Biochemist: How does a binder grip a site where nonpolar side chains lie among lysines, glutamates and an arginine, beside a strand whose backbone needs hydrogen-bond partners? The target is UniProt A8XHQ1: MVQIWQMEPYPCGDPRLPHHLFPPKKITPDELSKRTGTLYWKLDTLDQVALAKRLTTLKLEHNFKKEDIFTLDAETTANFDDKIEELFEESSVPFEQARMIIEGSAYYDVEDKNGQWVRIFCEYGDLILIPSNTCFRFTTTPKNFVKMRRFYKEEEGN

The starting design is an 87-residue minibinder: SKTYRIEIRIEFDSPLEALEKVELFLIKLAEIAREHGLTIRVEIRETEDGKIEIRFEIEGVSEEVAREIAELIREYFPDAEVEIRKE

Co-folded model of the target and the binder:
């Protein structure tokens, strides 16, 4: 089961630490969706034909036209500290996007309607879809390693 | 760098099965990326004559991995246009 939790209100120190409440307040995927609009799926990566059909459907439904494979790894990524710092800056875009973890782990934080932050612990086979105009930020866990597929709509030049 | 760049272009008339085949290829390519640290970008466009064009850019590939990817391309898309360049 995916781990999602309410973040402490004033996190300080290393963003890659869990920053949950004490005791932790776990959030379900349904609660995540209701509070932030963010959707979650656990994909079956062992059945590659089924995975291919599922991802094809997702891309068609959401009109995802661009993607990449993104790696962040403290051992090999040039300027890792600068990149991790940049990626943790709050961001919001006028289009939906998706992320699928193919190796390692990461945190995606999303802000809800009341200004509170929810942290999603994303691991292998996890897929999230972040809606348009949702404030989010990204970091690794203390393992400093993630590979993921990132899905984007064709940019609206229109 | 002592690595290679691969560019792949594929066109088809947009049947669902072709798109699913592209996705299966991407899943296989992602497995190679997990093992060898390569960078992949993909873009899908509709051409003026109504076909679907998919463009893959693969960077950071050793000669051995480039050969492996070339074999995978031939298996999945024998008519694909493929360009391999030393970086």
């Amino acid at each position: 089961m995916v781990q999602i939790w309410q973040m402490e209100p004033y996190p300080c120190g290393d963003p890659r630490l869990p920053h949950h409440l004490f005791p932790p307040k776990k959030i379900t995927p349904d609660e995540l969706s209701k509070r932030t609009g963010t959707l979650y799926w656990k994909l079956d990566t062992l059945d590659q034909v089924a995975l291919a059909k599922r991802l094809t459907t997702l891309k068609l439904e959401h009109n995802f036209k661009k993607e990449d494979i993104f790696t962040l790894d403290a051992e090999t990524t040039a300027n890792f500290d600068d990149k991790i710092e940049e990626l943790f800056e709050e961001s919001s875009v006028p289009f939906e996007q998706a992320r699928m973890i193919i190796e390692g782990s990461a945190y995606y934080d999303v802000e809800d309607k009341n200004g509170q932050w929810v942290r999603i612990f994303c691991e292998y086979g996890d897929l999230i879809l972040i809606p348009s105009n949702t404030c989010f930020r990204f970091t690794t866990t203390p393992k400093n390693f993630v590979k993921m597929r990132r899905f984007y709509k064709e940019e609206e030049g229109n | 760098s002592k690595t290679y760049r691969i560019e792949i272009r594929i066109e088809f008339d947009s049947p669902l099965e072709a798109l699913e085949k592209v996705e299966l290829f991407l899943i296989k390519l992602a497995e190679i990326a997990r093992e060898h640290g390569l960078t992949i970008r993909v873009e899908i466009r509709e051409t003026e004559d109504g076909k679907i064009e998919i463009r893959f850019e693969i960077e950071g590939v050793s000669e051995e991995v480039a050969r492996e990817i070339a074999e995978l391309i031939r298996e999945y898309f024998p008519d694909a246009e493929v360009e391999i360049r030393k970086e």

Structural biologist: It lays its first helix across those side chains and pairs its second strand with target K65, E67 and I69. All structures and binding verdicts here are computed, not measured. Each round is compared with the reference, the best design so far.

Biochemist: Binder E7 in strand 1 and V22 in helix 1 make no steady target contact. Would E7V with V22A leave binding unaffected?

Structural biologist: No, predicted binding probably drops. Neither new residue reaches the target, and binder A33 loses its packing against target I69, for no evident reason.

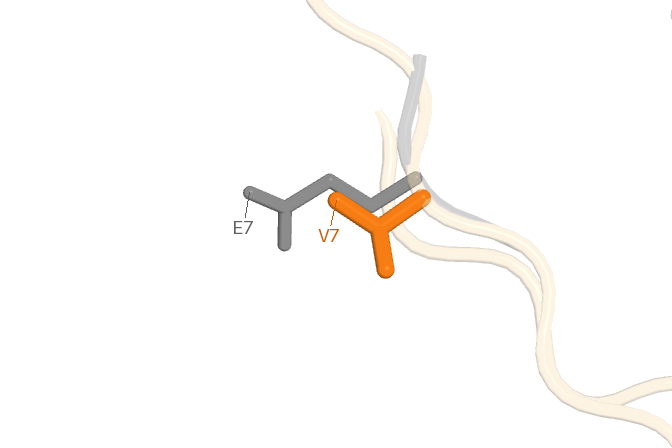
E7V is shown with no target residue in range, in a scheme that colours old side chains gray, new ones orange and target residues blue. Here and below, any dashes link polar atoms that lie close in one sampled model; a bond that most other predictions lack is treated as absent in the text.

Biochemist: Is K21A with V22A beneficial, detrimental or neutral? Binder K21, in helix 1, also lacks a target partner.

Structural biologist: Detrimental, by prediction. Neither alanine contacts the target; binder L19 gains target T56, while binder A33 loses target I69. Trimming both side chains may disturb how the helix sits.

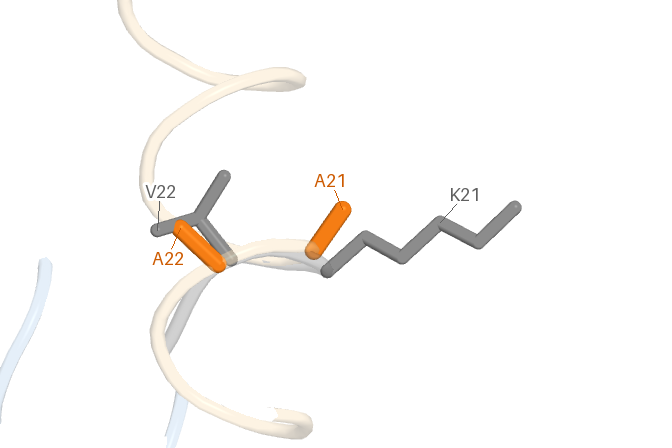
K21A and V22A are shown with no target residue nearby.

Biochemist: Is V22A with E46V likely to hurt? Binder E46, in strand 2, has no lasting target contact.

Structural biologist: Yes, it probably hurts modelled binding. Neither replacement engages the target. Binder R34 gains target K147, but the contact between binder A33 and target I69 goes again, possibly reflecting a shifted helix.

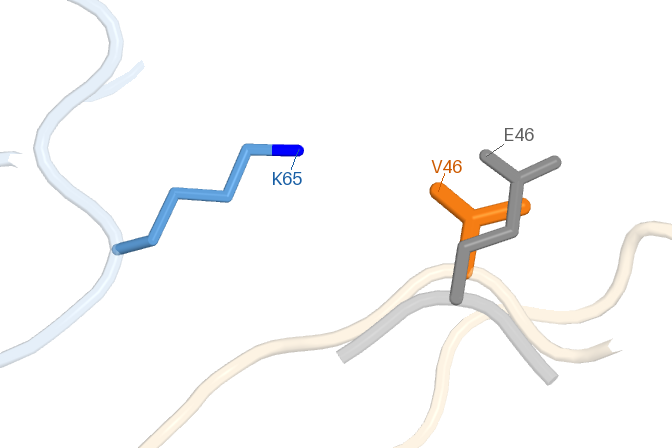
E46V is shown with target K65.

Biochemist: How would you classify V22A with K86V? Binder K86 sits in strand 4, out of contact with the target.

Structural biologist: As slightly enhancing predicted affinity, so this becomes the reference. The contacts are unchanged and don't explain the gain, and neither mutation can take sole credit.

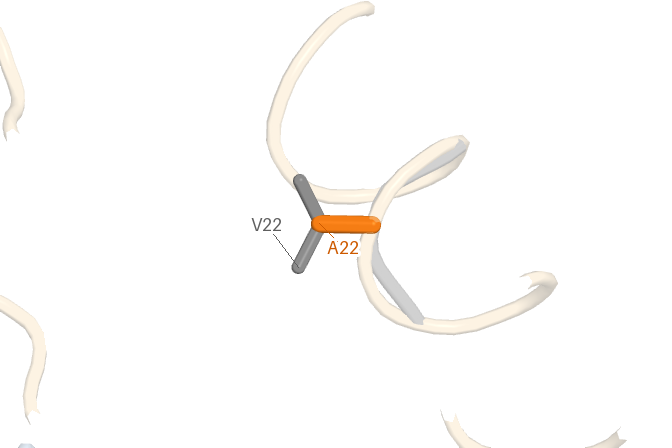
V22A is shown without any target neighbour.

Biochemist: I need something at least as good as that reference. Does L72F in helix 2, with the reversion V86K, clear the bar? Neither old residue holds the target.

Structural biologist: No, it is predicted to fall far short. Neither new residue contacts the target, so perhaps the bulky phenylalanine disrupts the binder's own packing.

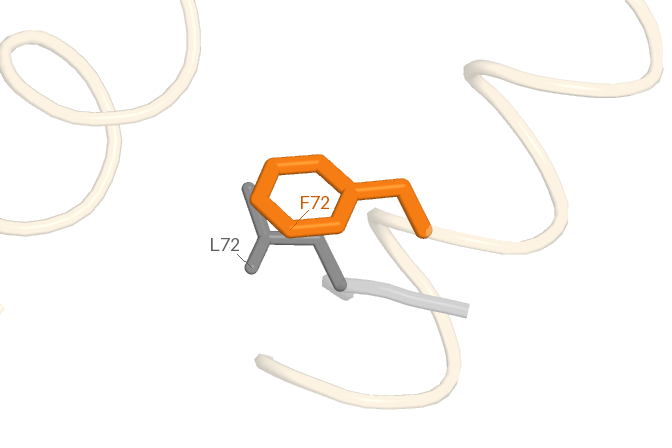
L72F is shown with no target residue in range.

Biochemist: Is binding impaired by S14D with V86K? Binder S14 is a loop residue without a target partner.

Structural biologist: Yes, slightly, in the prediction. Both positions remain out of contact, so the interface offers no explanation.

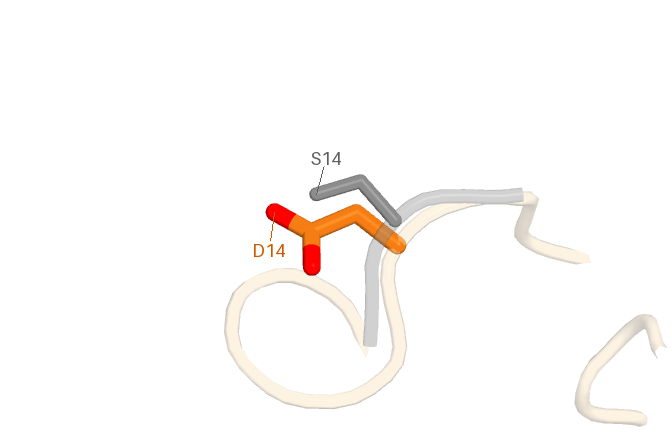
S14D is shown with no target residue nearby.

Biochemist: Binder L24, in helix 1, rests against target Q48 and A52. Would L24I with V86K leave binding unaffected?

Structural biologist: No, computed binding drops sharply. Binder I24 keeps target A52 but loses Q48, and binder I44 stops packing against target K65. Isoleucine's shape may fit poorly here, though that is an inference from a double mutation.

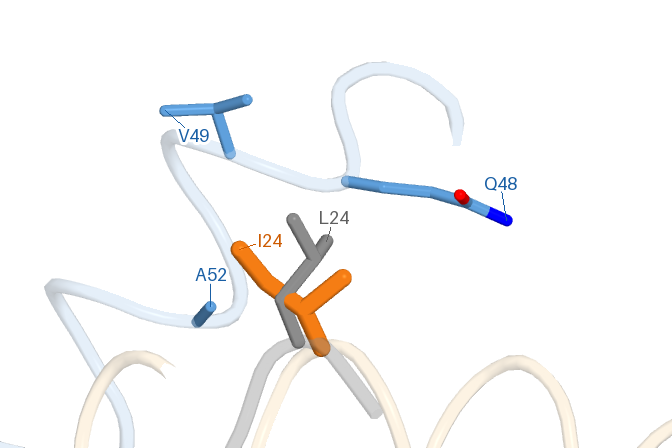
L24I is shown with target Q48, V49 and A52.

Biochemist: Choose a label for S1G with V86K: beneficial, detrimental or neutral. S1, at the binder's tip, has no steady target contact.

Structural biologist: Neutral, as modelled, and the reference stays. No contacts change. This suggests V86K costs little, pointing to L72F and L24I as the sources of those large losses.

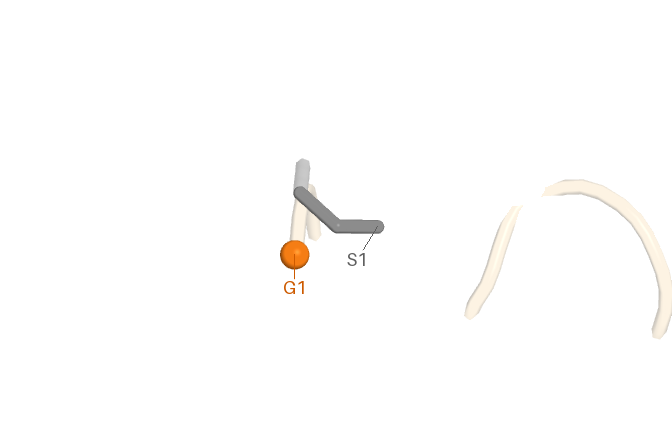
S1G is shown without any target neighbour.

Biochemist: Binder E31, in helix 1, hydrogen-bonds to target Q48. Is E31M with V86K likely to hurt?

Structural biologist: Yes, it is expected to weaken binding. Methionine only grazes Q48. A carboxylate readily accepts a hydrogen bond from glutamine's amide, whereas a thioether does so poorly, which plausibly accounts for the loss.

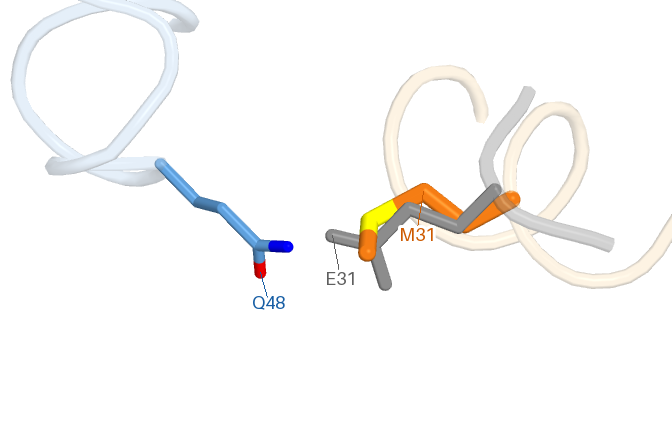
E31M is shown with target Q48.

Biochemist: Classify A30V with I32L and V86K. In helix 1, binder A30 just brushes target I69, I102 and R149, while binder I32 has no target partner.

Structural biologist: Affinity-enhancing in the prediction, and all three carry into the new reference. Binder V30 nestles against target I69 and R149, while the other two stay out of contact. Binder L26 also meets R149, and binder R34 trades packing for a salt bridge with target E103. Binder L24 loses target A52, and binder A33 its hydrogen bond to target K147. Valine probably fills space that alanine leaves open, although its effect isn't isolated.

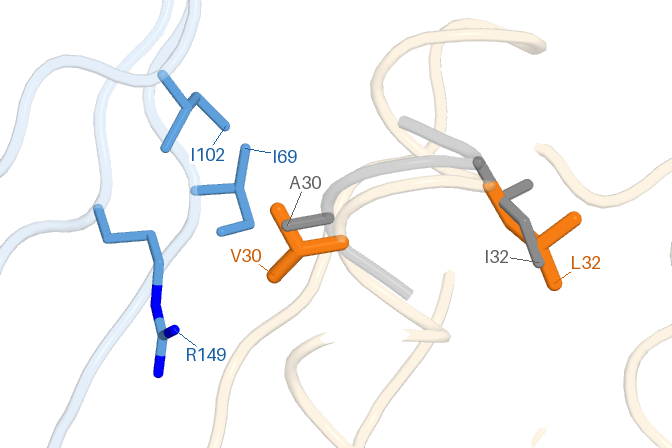
A30V and I32L are shown with target I69, I102 and R149.

Biochemist: Does reverting with V30A and L32I, plus H36N, at least match this reference? Of these helix 1 residues, only V30 engages the target, at I69 and R149.

Structural biologist: No, predicted binding falls far short. Binder A30 only skims its target neighbours, binder N36 hardly reaches target K147, and binder R34 loses its salt bridge. Some packing appears elsewhere, including binder L24 against target A52, but apparently cannot compensate.

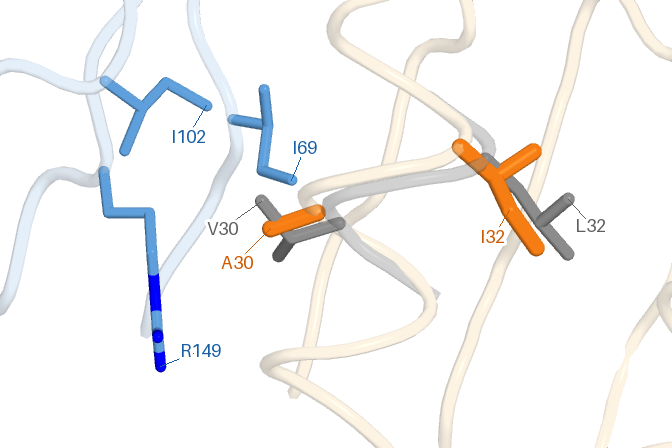
V30A and L32I are shown with target I69, I102 and R149.

Biochemist: Is binding impaired by V30A and L32I with T39V instead? Binder T39, in strand 2, makes no steady target contact.

Structural biologist: Yes, modelled binding is impaired. Binder V39 finds no partner, A30 merely brushes target I69 and I102, and binder L19 loses target L60. Both rounds fit a preference for the V30 and L32 pair; the steeper fall with H36N suggests that mutation carries its own cost.

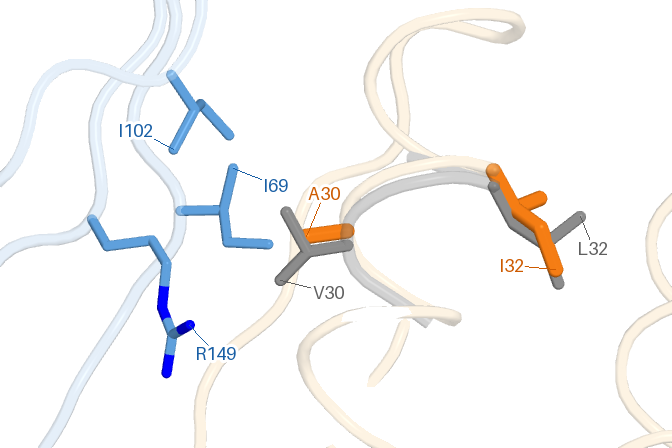
V30A and L32I appear beside target I69, I102 and R149.

Biochemist: Would L26M and E35K in helix 1, L38I in a loop, and I52V and R55T in strand 3 together leave binding unaffected? Only L26 contacts the target, at R149.

Structural biologist: No, predicted binding rises slightly, and all five enter the reference. Binder M26 lies against target E67 and I69; the other four remain out of contact. Binder L24 regains target A52, binder V30 loses target I69, and binder R34 gives up its salt bridge while meeting target Y124. Flexible methionine may reach the target strand more easily, but any of the five could contribute.

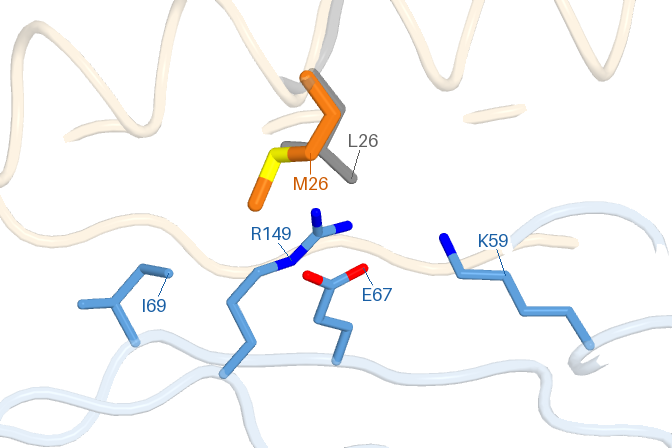
L26M is shown with target K59, E67, I69 and R149.

Biochemist: Is L24T alone beneficial, detrimental or neutral? Binder L24 again sits against target Q48 and A52.

Structural biologist: Neutral, by prediction, so the reference stands. Threonine scarcely reaches A52, and binder E20 loses target K53 and T56. New contacts may compensate: binder L19 meets target K59, binder H36 makes a backbone hydrogen bond to target K147, and binder R41 forms a salt bridge with target D68. Threonine is beta-branched like isoleucine and also gives up Q48, so neither feature alone explains the L24I result.

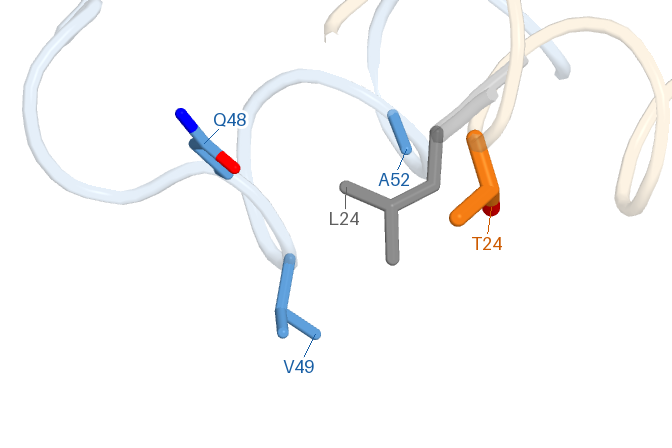
L24T is shown with target Q48, V49 and A52.

Biochemist: Is A33E with I44W likely to hurt? Binder A33, in helix 1, hydrogen-bonds through its backbone to target K147. Binder I44, in strand 2, pairs with and leans against target K65.

Structural biologist: Yes, it hurts computed binding. Yet binder E33 gains packing against target I69 and K147, a salt bridge to K147 and a hydrogen bond to T71. Binder W44 keeps K65, reaches target L60 and F64, and hydrogen-bonds to F64's backbone. Along the helix, binder L19 and E20 gain contacts with target T56, but binder E20, L24 and M26 lose target K53, Q48 and E67, respectively. The larger side chains may unseat the helix, though neither can be blamed alone.

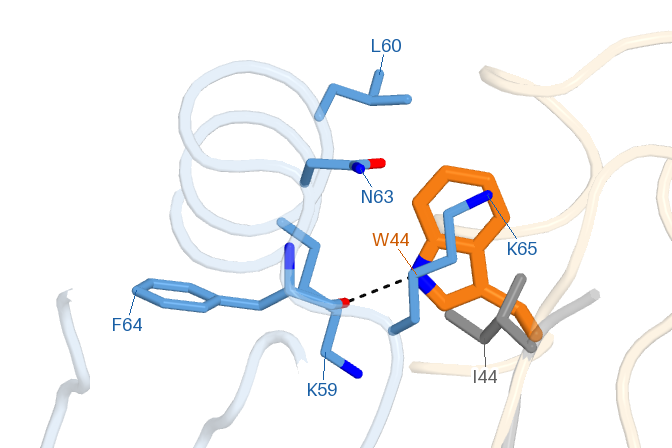
I44W is shown with target K59, L60, N63, F64 and K65.

Biochemist: Which design is best overall?

Structural biologist: The reference from the five-mutation round, predicted to bind far better than the start, with a confidently modelled interface. It carries V22A, L26M, A30V, I32L, E35K, L38I, I52V and R55T: SKTYRIEIRIEFDSPLEALEKAELFMIKLVELARKHGITIRVEIRETEDGKVEITFEIEGVSEEVAREIAELIREYFPDAEVEIRKE

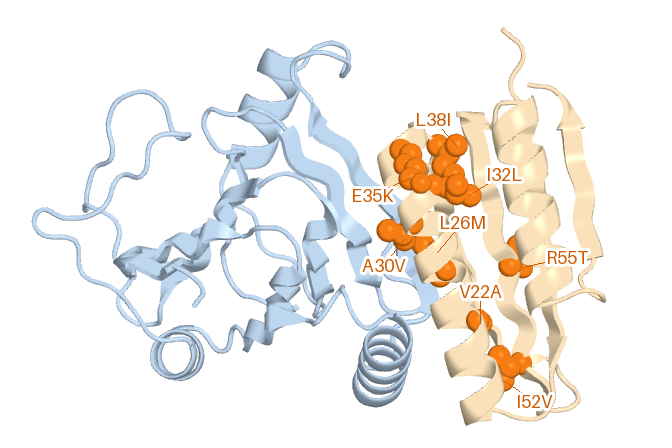
The final complex is shown with the target pale blue, the binder pale orange and side chains that differ from the start as orange spheres.

Biochemist: So what does this target want from a binder?

Structural biologist: The predictions favor a strand whose I40, V42 and I44 pair backbones with target I69, E67 and K65, beside a helix with moderately sized nonpolar side chains. Binder L24 and I27 cover target Q48 and A52, binder M26 reaches target E67 and I69, and binder V30 meets target I102 and R149, though M26 and V30 are only supported alongside other mutations.

Polar groups complete the site. Binder E23, never varied, forms salt bridges with target K59 and R149, while binder K28 and E31 hydrogen-bond to target Q48.

On the binder, the predictions tolerate threonine at 24 but disfavor variants with isoleucine there, methionine at 31, a return to A30 and I32, or E33 with W44. They also urge caution away from the interface, as with phenylalanine at 72, and show that extra contacts at one position can come with losses elsewhere.